Researcher: One tryptophan stands out on this target, a broad aromatic side chain on a strand with hydrophobic neighbours. The target is the HicB-like antitoxin domain protein from Vibrio breoganii, and the starting binder is a 65-residue minibinder.
Target: MNYLVGIQKSKFDNTYSARFPDLIDCKCEGITINETLVRARRYLNAHLNHLVSQGKAPPRKKPIQQHLLNNEYKNAFWVFVEIETTPILNKNVIESVSIPLEVVNTMDDHIDQNGRRVGRNEFIVDAIEQRLRETH
Starting binder: SPLTPREVRIYRRAFLKFARSLREHGYEVEVLRMEDRYVNFTANGMLMRATYSPESRVAIAEEIN

A model of the two together, with the target as the first chain:
Amino acid sequence: MNYLVGIQKSKFDNTYSARFPDLIDCKCEGITINETLVRARRYLNAHLNHLVSQGKAPPRKKPIQQHLLNNEYKNAFWVFVEIETTPILNKNVIESVSIPLEVVNTMDDHIDQNGRRVGRNEFIVDAIEQRLRETH
Amino acid sequence: SPLTPREVRIYRRAFLKFARSLREHGYEVEVLRMEDRYVNFTANGMLMRATYSPESRVAIAEEIN
């Protein structure tokens, strides 16, 4: 199963935004195209898992013709993002951890400043995965 | 630096997968020129270029003029 993503460079800063034309409110930002794609894959998985947890079917895809010709995506970089593990088969484990209150508050402030596009769970997972990529 | 033969095969496979996905969505895809680092192609007559991102391990396409 795959979904088309359009990645556009911001005119106001040197960041990239990724949007999935077939998903409502599934978007993210990054400093490079590669970082943005990594985040886009995670956000896609989280979005689909959330829909499945609510008993909803994955969204239908519109014909790609409509997306490639859409002026909202002018100058976009197009990628198909594939989900090798279906969102239905992905399982999360509930873990309890003790986190300093100031760290939690700083995280929450960061989430609020970014318009609450992700929650604490996604924020923490992103941070852990980034740290794990840095350990070589 | 030039791509190794293995890298060229990996990119070619990634492009073929991208093209298959376009065709499954009803696009007519015609390859115009295939180089080691990029493919120029049309999607329903729209001129496109695909490149390979080794970091993301996917083909990335954009319209070109």
What does the binder do around that tryptophan?

Modeller: It is the target's Trp78, and the binder's Ala61, on strand 4, pairs with it backbone to backbone. Nearby, helix 1 of the binder lies over the target's Phe80 and Ile64, with Lys17 in a salt bridge to Glu82. A loop residue, Glu55, sits by the target's Asn34. All of this, structures and outcomes alike, is computed rather than measured, and experiments could disagree.

Researcher: The first trial is Leu22Ile + Tyr27Leu + Ser53Pro + Glu55Lys. What is at stake?

Modeller: Leu22, on helix 1, touches the target's Ile64 and Phe80. Tyr27, in a loop, hydrogen-bonds through its side chain to the backbone of Ile64 and Gln65 and also rests on Leu68. Glu55 touches Asn34, while Ser53 has no steady contact. Predicted affinity is much lower, so the start remains the incumbent. The model no longer places the binder with confidence. One likely factor is that leucine cannot replace tyrosine's hydrogen bonds, but four mutations together leave the blame unassigned.

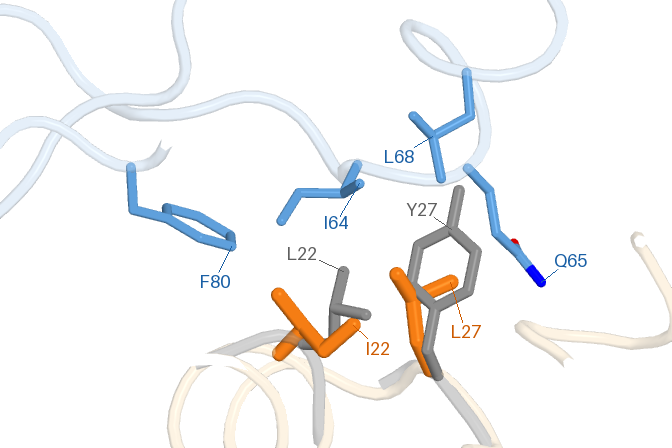
Tyr27Leu and Leu22Ile near the target's Ile64, Gln65, Leu68 and Phe80, with old side chains gray, new ones orange and target residues blue; the variant is laid onto the earlier pose. Here and below, any dashes link polar atoms that lie close in one sampled model; a bond that most other predictions lack is treated as absent in the text.

Researcher: Next is Arg33Glu, on strand 1. Does Arg33 touch the target?

Modeller: Not steadily. Even so, the mutation is predicted to strengthen binding, by a clear margin, and Arg33Glu is carried forward in the new incumbent. Glu33 makes no steady contact either, so the contacts do not explain the gain.

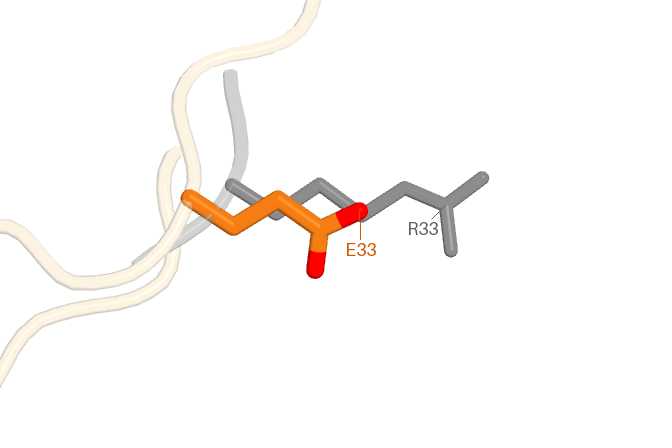
Arg33Glu, with no target residue close enough to be drawn.

Researcher: Now His25Asn + Ser56Ala + Val58Thr + Glu62Gln. That spans helix 1, a loop and strand 4.

Modeller: In the incumbent, His25 hydrogen-bonds to the target's Lys61 and also touches Ile64 and Phe80. Ser56 hydrogen-bonds to Asn34, Val58 sits against Val79, and Glu62 lies along Phe77. The calculation strongly disfavors the set, and the incumbent stays. No reliable placement emerges, so there are no new contacts to read. Threonine is more polar than valine, which may suit Val79 less well, though nothing here isolates that.

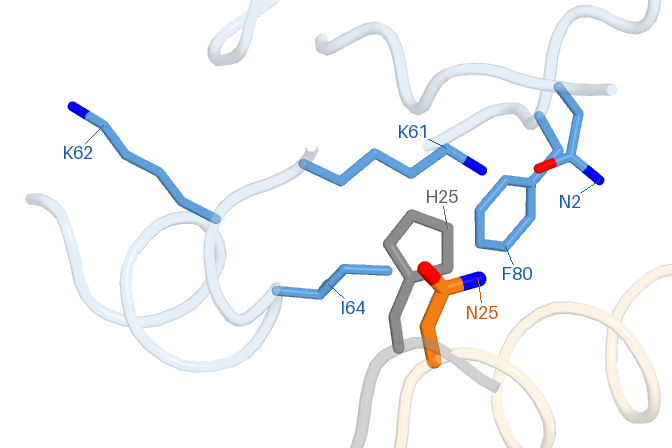
His25Asn near the target's Asn2, Lys61, Lys62, Ile64 and Phe80.

Researcher: What about Ser21His + Leu22Glu + Ala43Leu + Ala61Val?

Modeller: Ser21, on helix 1, hydrogen-bonds to the target's Asn2 and touches Phe80, which Leu22 also contacts. Ala43, on strand 2, only grazes Leu68, and Ala61 keeps its backbone pairing with Trp78. Predicted affinity falls steeply, and the incumbent is unchanged. The binder's position becomes uncertain. A charged glutamate facing Phe80 is a plausible problem, but it arrives with three other changes.

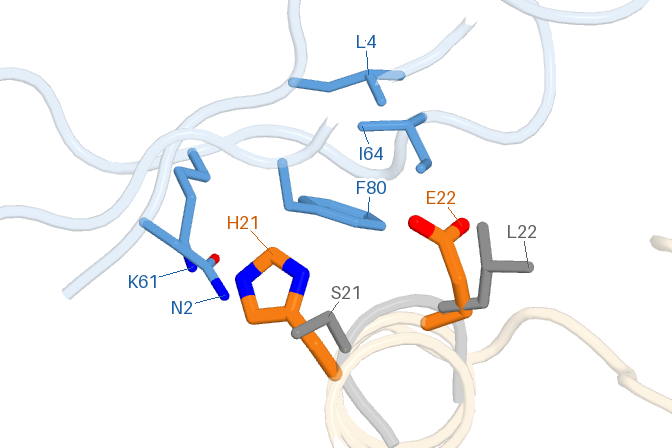
Ser21His and Leu22Glu near the target's Asn2, Leu4, Lys61, Ile64 and Phe80, with the variant laid onto the earlier pose.

Researcher: Try position 21 alone, then: Ser21Thr. Threonine keeps a hydroxyl, so can it keep serine's hydrogen bond to Asn2 and its contact with Phe80?

Modeller: This single mutation is predicted to weaken binding by a large amount, and serine stays. Thr21 still touches the target's Phe80 but loses the hydrogen bond to Asn2. Elsewhere, Phe18 loses Trp78 and Val79, and His25 loses its contact with Lys61. Threonine's extra bulk may be enough to disturb a close fit.

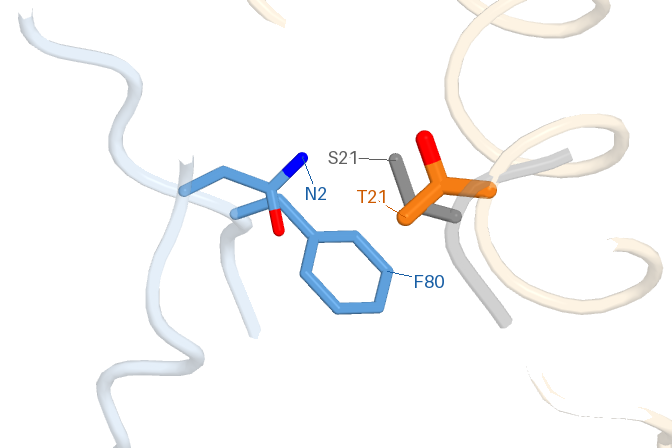
Ser21Thr near the target's Asn2 and Phe80.

Researcher: Val58Phe puts an aromatic ring on strand 4, where valine touches the target's Val79. Is there room?

Modeller: Apparently not. The calculation disfavors it heavily, and Val58 remains in the incumbent. With phenylalanine there, the model finds no dependable arrangement. The likely reason is size, since the ring is much larger than valine.

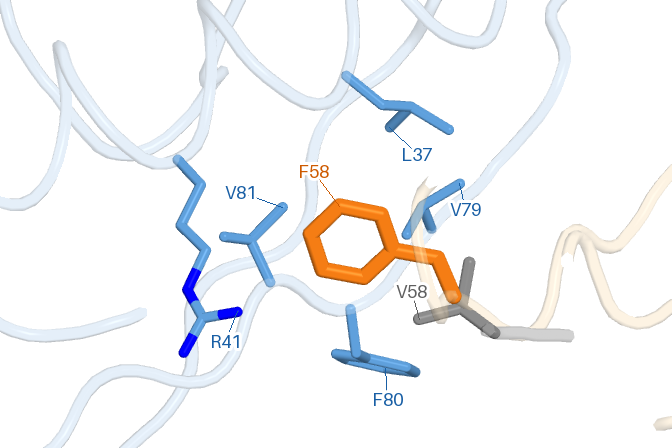
Val58Phe near the target's Leu37, Arg41, Val79, Phe80 and Val81.

Researcher: Then Phe18Trp + Ser21Asp + Asn44His + Glu62Leu?

Modeller: Phe18, on helix 1, spans the target's Trp78, Val79 and Phe80. Ser21 holds Asn2 and touches Phe80, Asn44 sits at the edge of Gln65, and Glu62 lies along Phe77. Predicted affinity is far lower with the four together, and none is kept. The pose is too uncertain to yield contacts. Aspartate brings a negative charge next to Phe80, a possible cost, but the trial cannot separate it from the rest.

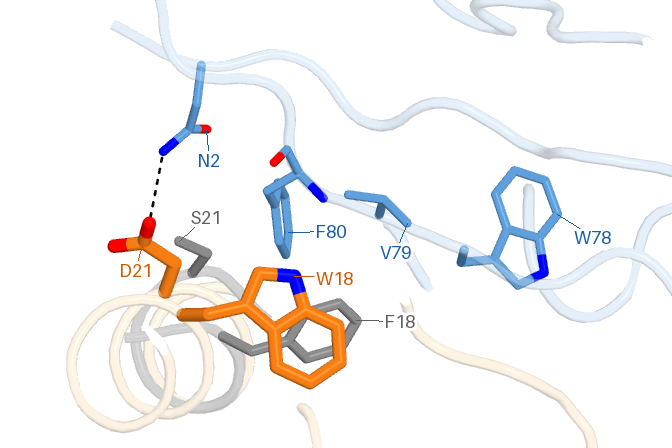
Phe18Trp and Ser21Asp near the target's Asn2, Trp78, Val79 and Phe80.

Researcher: Phe18Arg + Glu55Met + Val58Ala + Ala61Gln changes four contact positions. What do they hold now?

Modeller: Phe18 covers Trp78, Val79 and Phe80 on the target, Glu55 hydrogen-bonds to Asn34, Val58 touches Val79, and Ala61 pairs with Trp78 through its backbone. The combination is predicted to weaken binding severely, leaving the incumbent in place. Confidence in the placement is lost. Arginine's charge probably suits that hydrophobic patch poorly, though the other three mutations may contribute.

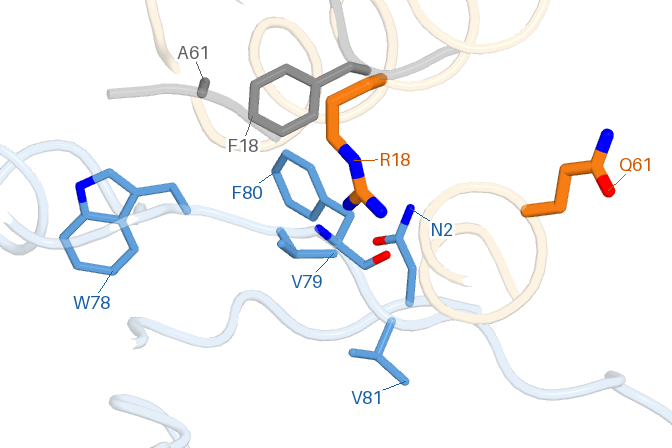
Phe18Arg and Ala61Gln near the target's Asn2, Trp78, Val79, Phe80 and Val81, with the variant laid onto the earlier pose.

Researcher: Next, His25Ile + Tyr27Gln + Met48Tyr + Glu55His.

Modeller: His25 and Tyr27 hold the target's segment around Lys61, Ile64 and Gln65, with Tyr27 also reaching Leu68. Met48, on strand 3, only brushes Trp78, and Glu55 bonds to Asn34. Predicted affinity drops by a large margin, so the incumbent stands. Here the binder settles in a different pose. Ile25 meets Leu4, Trp78, Val79 and Phe80, Gln27 touches Trp78 and hydrogen-bonds to its backbone, and Tyr48 reaches Ile33 and Phe77. His55 has no steady contact. These new contacts evidently do not make up for the old ones, and no single mutation can be blamed.

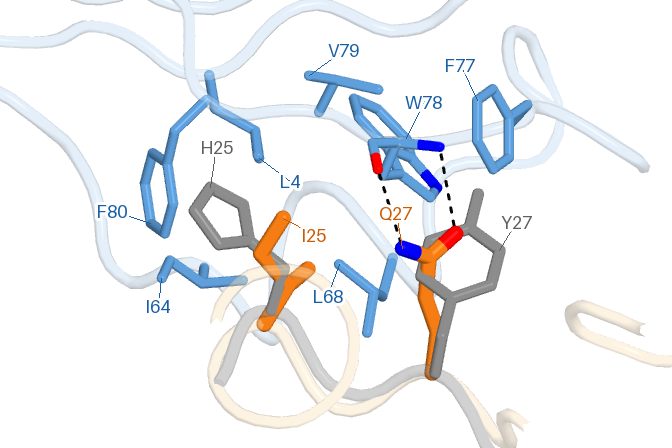
His25Ile and Tyr27Gln near the target's Leu4, Ile64, Leu68, Phe77, Trp78, Val79 and Phe80, with the old binder laid onto the new pose.

Researcher: And Lys17Gly + Ser21Pro + Tyr27Leu + Ala61Val?

Modeller: At stake are Lys17's salt bridge to the target's Glu82, Ser21's bond to Asn2, Tyr27's bonds to the backbone of Ile64 and Gln65, and Ala61's pairing with Trp78. The set is strongly disfavored by the calculation and is dropped. The model cannot settle on a placement. Glycine has no charge to offer Glu82, which may be part of the loss.

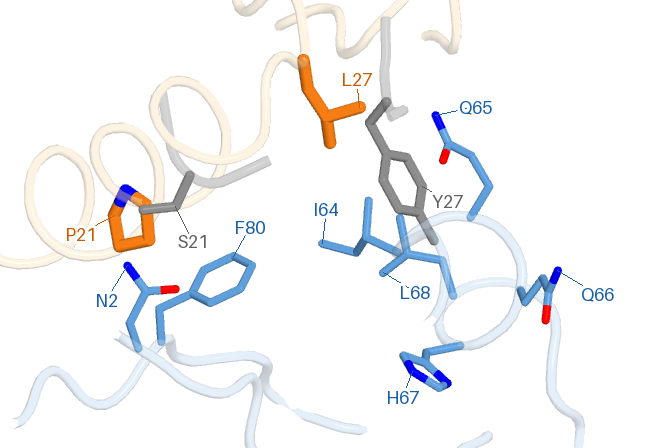
Tyr27Leu and Ser21Pro near the target's Asn2, Ile64, Gln65, Gln66, His67, Leu68 and Phe80.

Researcher: Ala61Val alone would be more telling. Valine still has the backbone groups that pair with Trp78.

Modeller: Yet predicted affinity falls sharply, and Ala61 is retained. The pose loses its certainty, so whether the pairing survives cannot be read. Because this is a single mutation, the loss belongs to it. Valine's added bulk beside Trp78 is the likely cause.

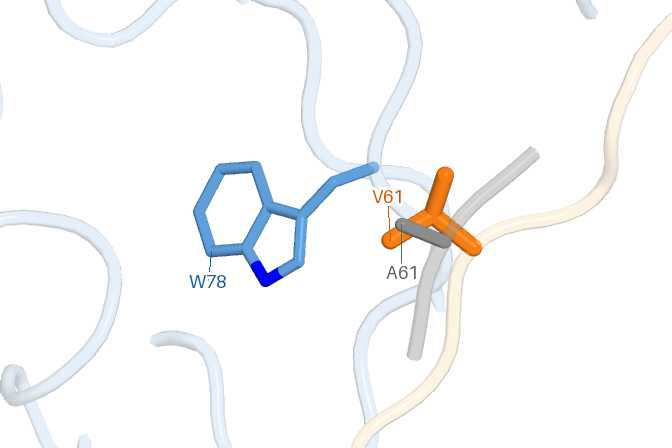
Ala61Val near the target's Trp78, with the variant laid onto the earlier pose.

Researcher: Ser21Thr returns in company: Ser21Thr + His25Gln + Met46Ile + Glu62Arg. What do the partners touch?

Modeller: His25 bonds to the target's Lys61 and touches Ile64 and Phe80, Met46 on strand 3 covers Leu68 and Leu69, and Glu62 lies along Phe77. Predicted affinity is lower, a plain loss rather than a severe one, and the incumbent holds. Thr21 and Gln25 keep only Phe80, Ile46 keeps Leu68 but not Leu69, and Arg62 still meets Phe77. The lost polar contacts with Asn2 and Lys61 probably matter. Why the drop is smaller than for Ser21Thr alone is not clear from the contacts.

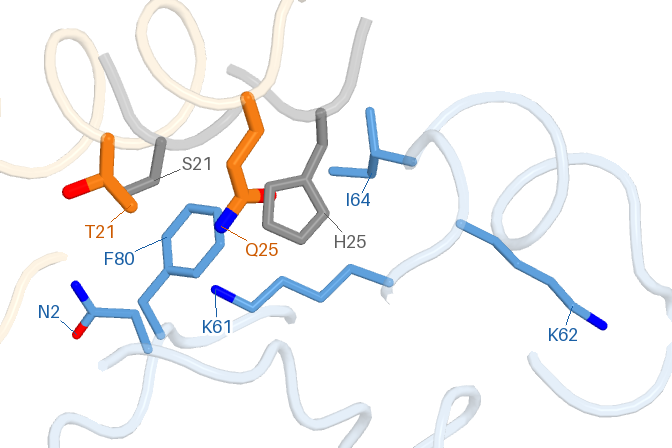
His25Gln and Ser21Thr near the target's Asn2, Lys61, Lys62, Ile64 and Phe80.

Researcher: Asn44Val is a loop mutation where asparagine just grazes the target's Gln65. Could a hydrophobic residue do more?

Modeller: It gains a firmer contact with Gln65, yet is predicted to weaken binding greatly, and Asn44 stays. The pose shifts: His25 loses its contacts with Lys61 and Phe80, and Glu55 loses its hydrogen bond to Asn34. A nonpolar valine may simply suit polar Gln65 less well than asparagine does.

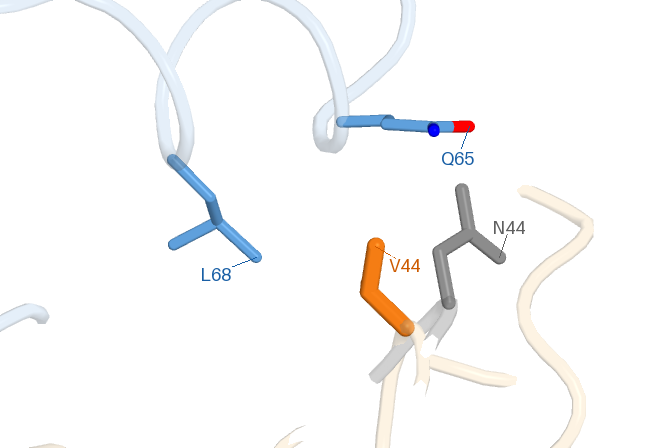
Asn44Val near the target's Gln65 and Leu68.

Researcher: Now three helix positions and one on strand 4: Phe18His + Ser21Trp + Leu22Ala + Glu62Met.

Modeller: Phe18 and Leu22 supply hydrophobic cover over the target's Phe80, with Phe18 also on Trp78 and Val79. Ser21 bonds to Asn2, and Glu62 lies against Phe77. The calculation disfavors this group by a wide margin, and the incumbent is untouched. No trustworthy pose comes back. Alanine offers less hydrophobic surface than leucine, and tryptophan is far larger than serine; either could hurt, and the trial cannot say which.

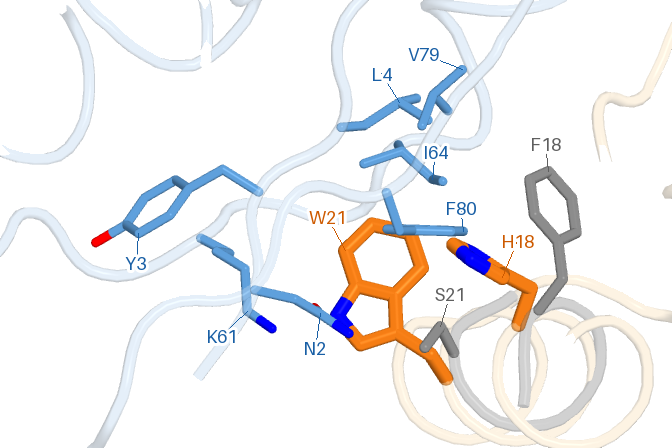
Ser21Trp and Phe18His near the target's Asn2, Tyr3, Leu4, Lys61, Ile64, Val79 and Phe80, with the variant laid onto the earlier pose.

Researcher: Ser21Phe, on its own, would swap the bond to Asn2 for a ring near Phe80. Is that a fair exchange?

Modeller: Not by these predictions: affinity falls heavily, and serine is kept. The ring finds no well-defined place. Phenylalanine is bulky and its side chain cannot hydrogen-bond to Asn2 as a hydroxyl can, which probably explains the loss.

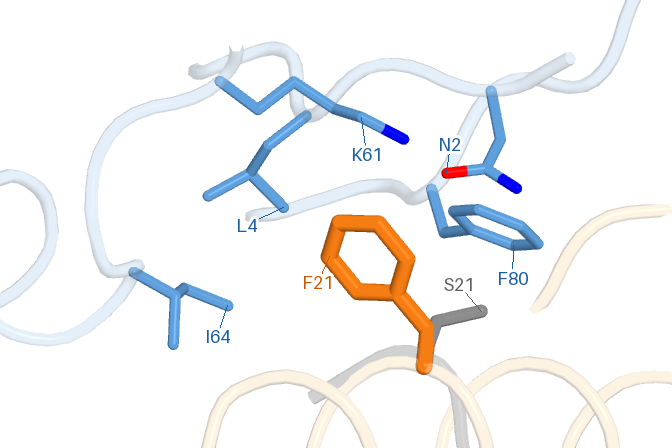
Ser21Phe near the target's Asn2, Leu4, Lys61, Ile64 and Phe80.

Researcher: What of Ser21Arg + Glu55Ser + Ala59His + Ala61Gly?

Modeller: Ser21 and Glu55 bond to the target's Asn2 and Asn34, Ala59 on strand 4 skims Trp78 and Val79, and Ala61 pairs with Trp78. Together the mutations are predicted to weaken binding by a large amount, and none is adopted. The placement is again unreliable. Arginine is long and charged where a small serine fits, a plausible contributor among four.

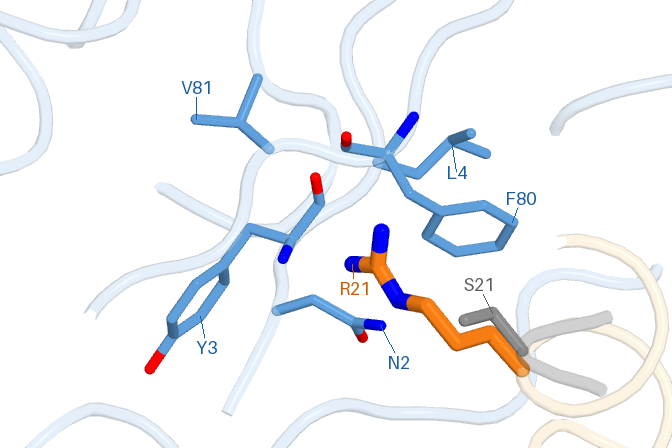
Ser21Arg near the target's Asn2, Tyr3, Leu4, Phe80 and Val81, with the variant laid onto the earlier pose.

Researcher: Lys17Pro tests the salt bridge to Glu82 by itself. How does it fare?

Modeller: Predicted affinity is much lower, and Lys17 remains. The model loses its confident pose. Proline has no charge to offer the target's Glu82 and fits poorly within a helix, so the result does not show how much the salt bridge alone is worth.

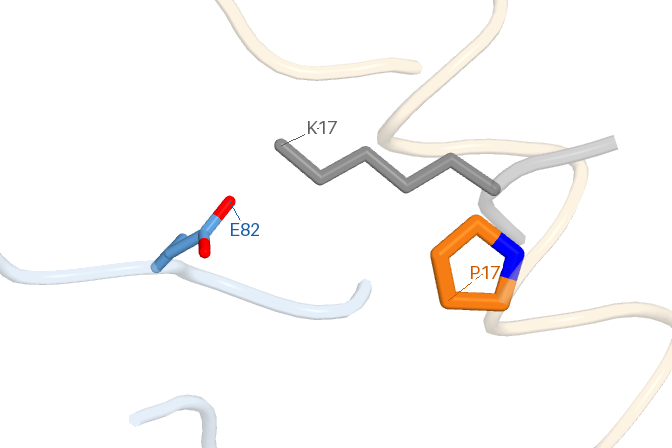
Lys17Pro near the target's Glu82.

Researcher: Then Tyr11Phe + Ser56Ala + Ile60Leu + Glu63Val. Which of these positions face the target?

Modeller: Ser56 bonds to Asn34, and Ile60, on strand 4, touches Phe77 and Val79. Tyr11, on helix 1, and Glu63, on strand 4, have no steady contact. The calculation favors this set by a large margin, and all four mutations join Arg33Glu in the new incumbent. Ala56 touches Ile33 and Asn34, Leu60 reaches Ile33 and Phe77, and Val63 gains Leu68, as does Met48. Glu55 now bonds to Thr32 and the backbone of Asn34. Some contacts go, including Val58 with Val79. Added hydrophobic contact with Ile33 and Leu68 is the likely gain, though the share of each mutation is unknown, and Phe11 still touches nothing steadily.

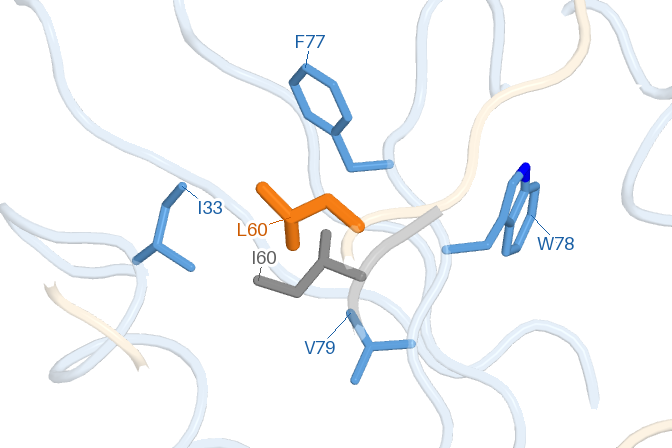
Ile60Leu near the target's Ile33, Phe77, Trp78 and Val79.

Researcher: Against that incumbent, take Lys17Gly + Tyr27Leu + Ala43Gln + Glu55Met.

Modeller: Lys17 has its salt bridge to Glu82, and Tyr27 bonds to the backbone of the target's Ile64 and touches Gln65. Ala43 lies at the fringe of Gln65, while Glu55 holds Thr32 and Asn34. Predicted affinity falls a long way, and the incumbent stays. The binder adopts another pose, in which Leu27 meets Leu68, Trp78 and Phe80, and Gln43 touches Phe77 and Trp78 and bonds to Trp78's backbone. Gly17 and Met55 have no steady contact. Losing the charged and polar anchors probably outweighs these gains, with the four effects unseparated.

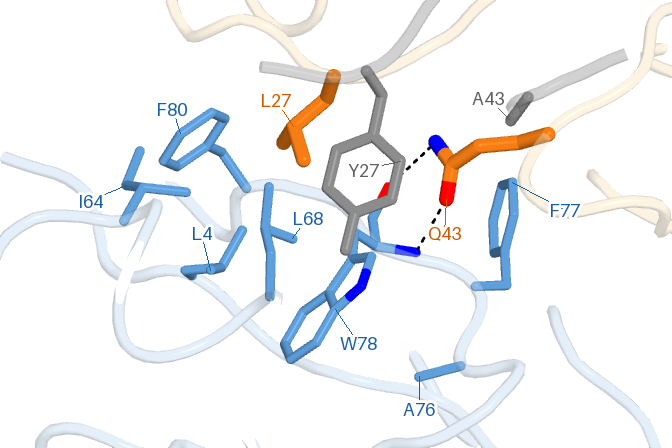
Tyr27Leu and Ala43Gln near the target's Leu4, Ile64, Leu68, Ala76, Phe77, Trp78 and Phe80, with the old binder laid onto the new pose.

Researcher: So which design stands at the end?

Modeller: The start plus Arg33Glu, Tyr11Phe, Ser56Ala, Ile60Leu and Glu63Val. Its predicted affinity is far higher than the start's, and its modelled interface is confident.
Final binder: SPLTPREVRIFRRAFLKFARSLREHGYEVEVLEMEDRYVNFTANGMLMRATYSPEARVALAEVIN

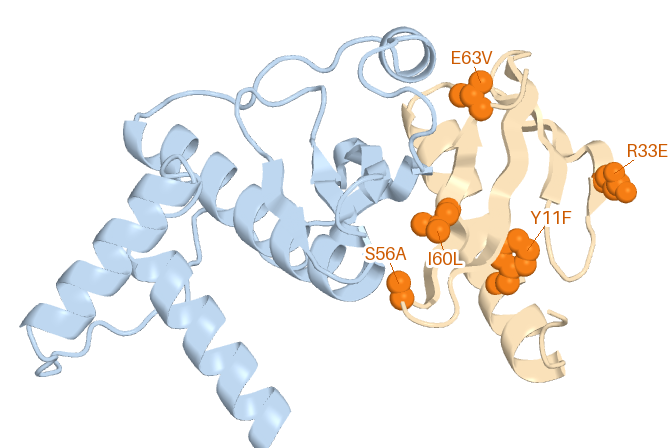
The whole final complex, with the target pale blue, the binder pale orange and the side chains that differ from the start as orange spheres.

Researcher: What does this target want from a binder?

Modeller: The predictions favor a small residue at two tight spots. Position 21 wants serine, beside the target's Asn2 and Phe80: threonine and phenylalanine each fail there alone. Position 61 wants alanine, beside Trp78, where valine fails alone. At position 58, valine is favored over phenylalanine, so bulk is best avoided there too.

Researcher: And the polar positions?

Modeller: Asn44 is favored over valine near Gln65, and Lys17 over proline opposite Glu82. Keeping Tyr27 for the backbone of Ile64, His25 for Lys61, and Glu55 for Thr32 and Asn34 looks sensible, but their replacements are tested only in combinations, so that advice is weaker.

Researcher: Where does hydrophobic surface belong?

Modeller: Phe18 and Leu22 cover Phe80, with Phe18 extending to Trp78 and Val79. Every replacement there fails, but always in company. Met46 suits Leu68 and Leu69 with similar doubt. Ala56, Leu60 and Val63, facing Ile33, Phe77 and Leu68, are favored as a group with Phe11. Ser56Ala also appears in a losing set, so it is no guarantee by itself. Glu33 helps without a visible contact, a reminder that the interface does not explain everything.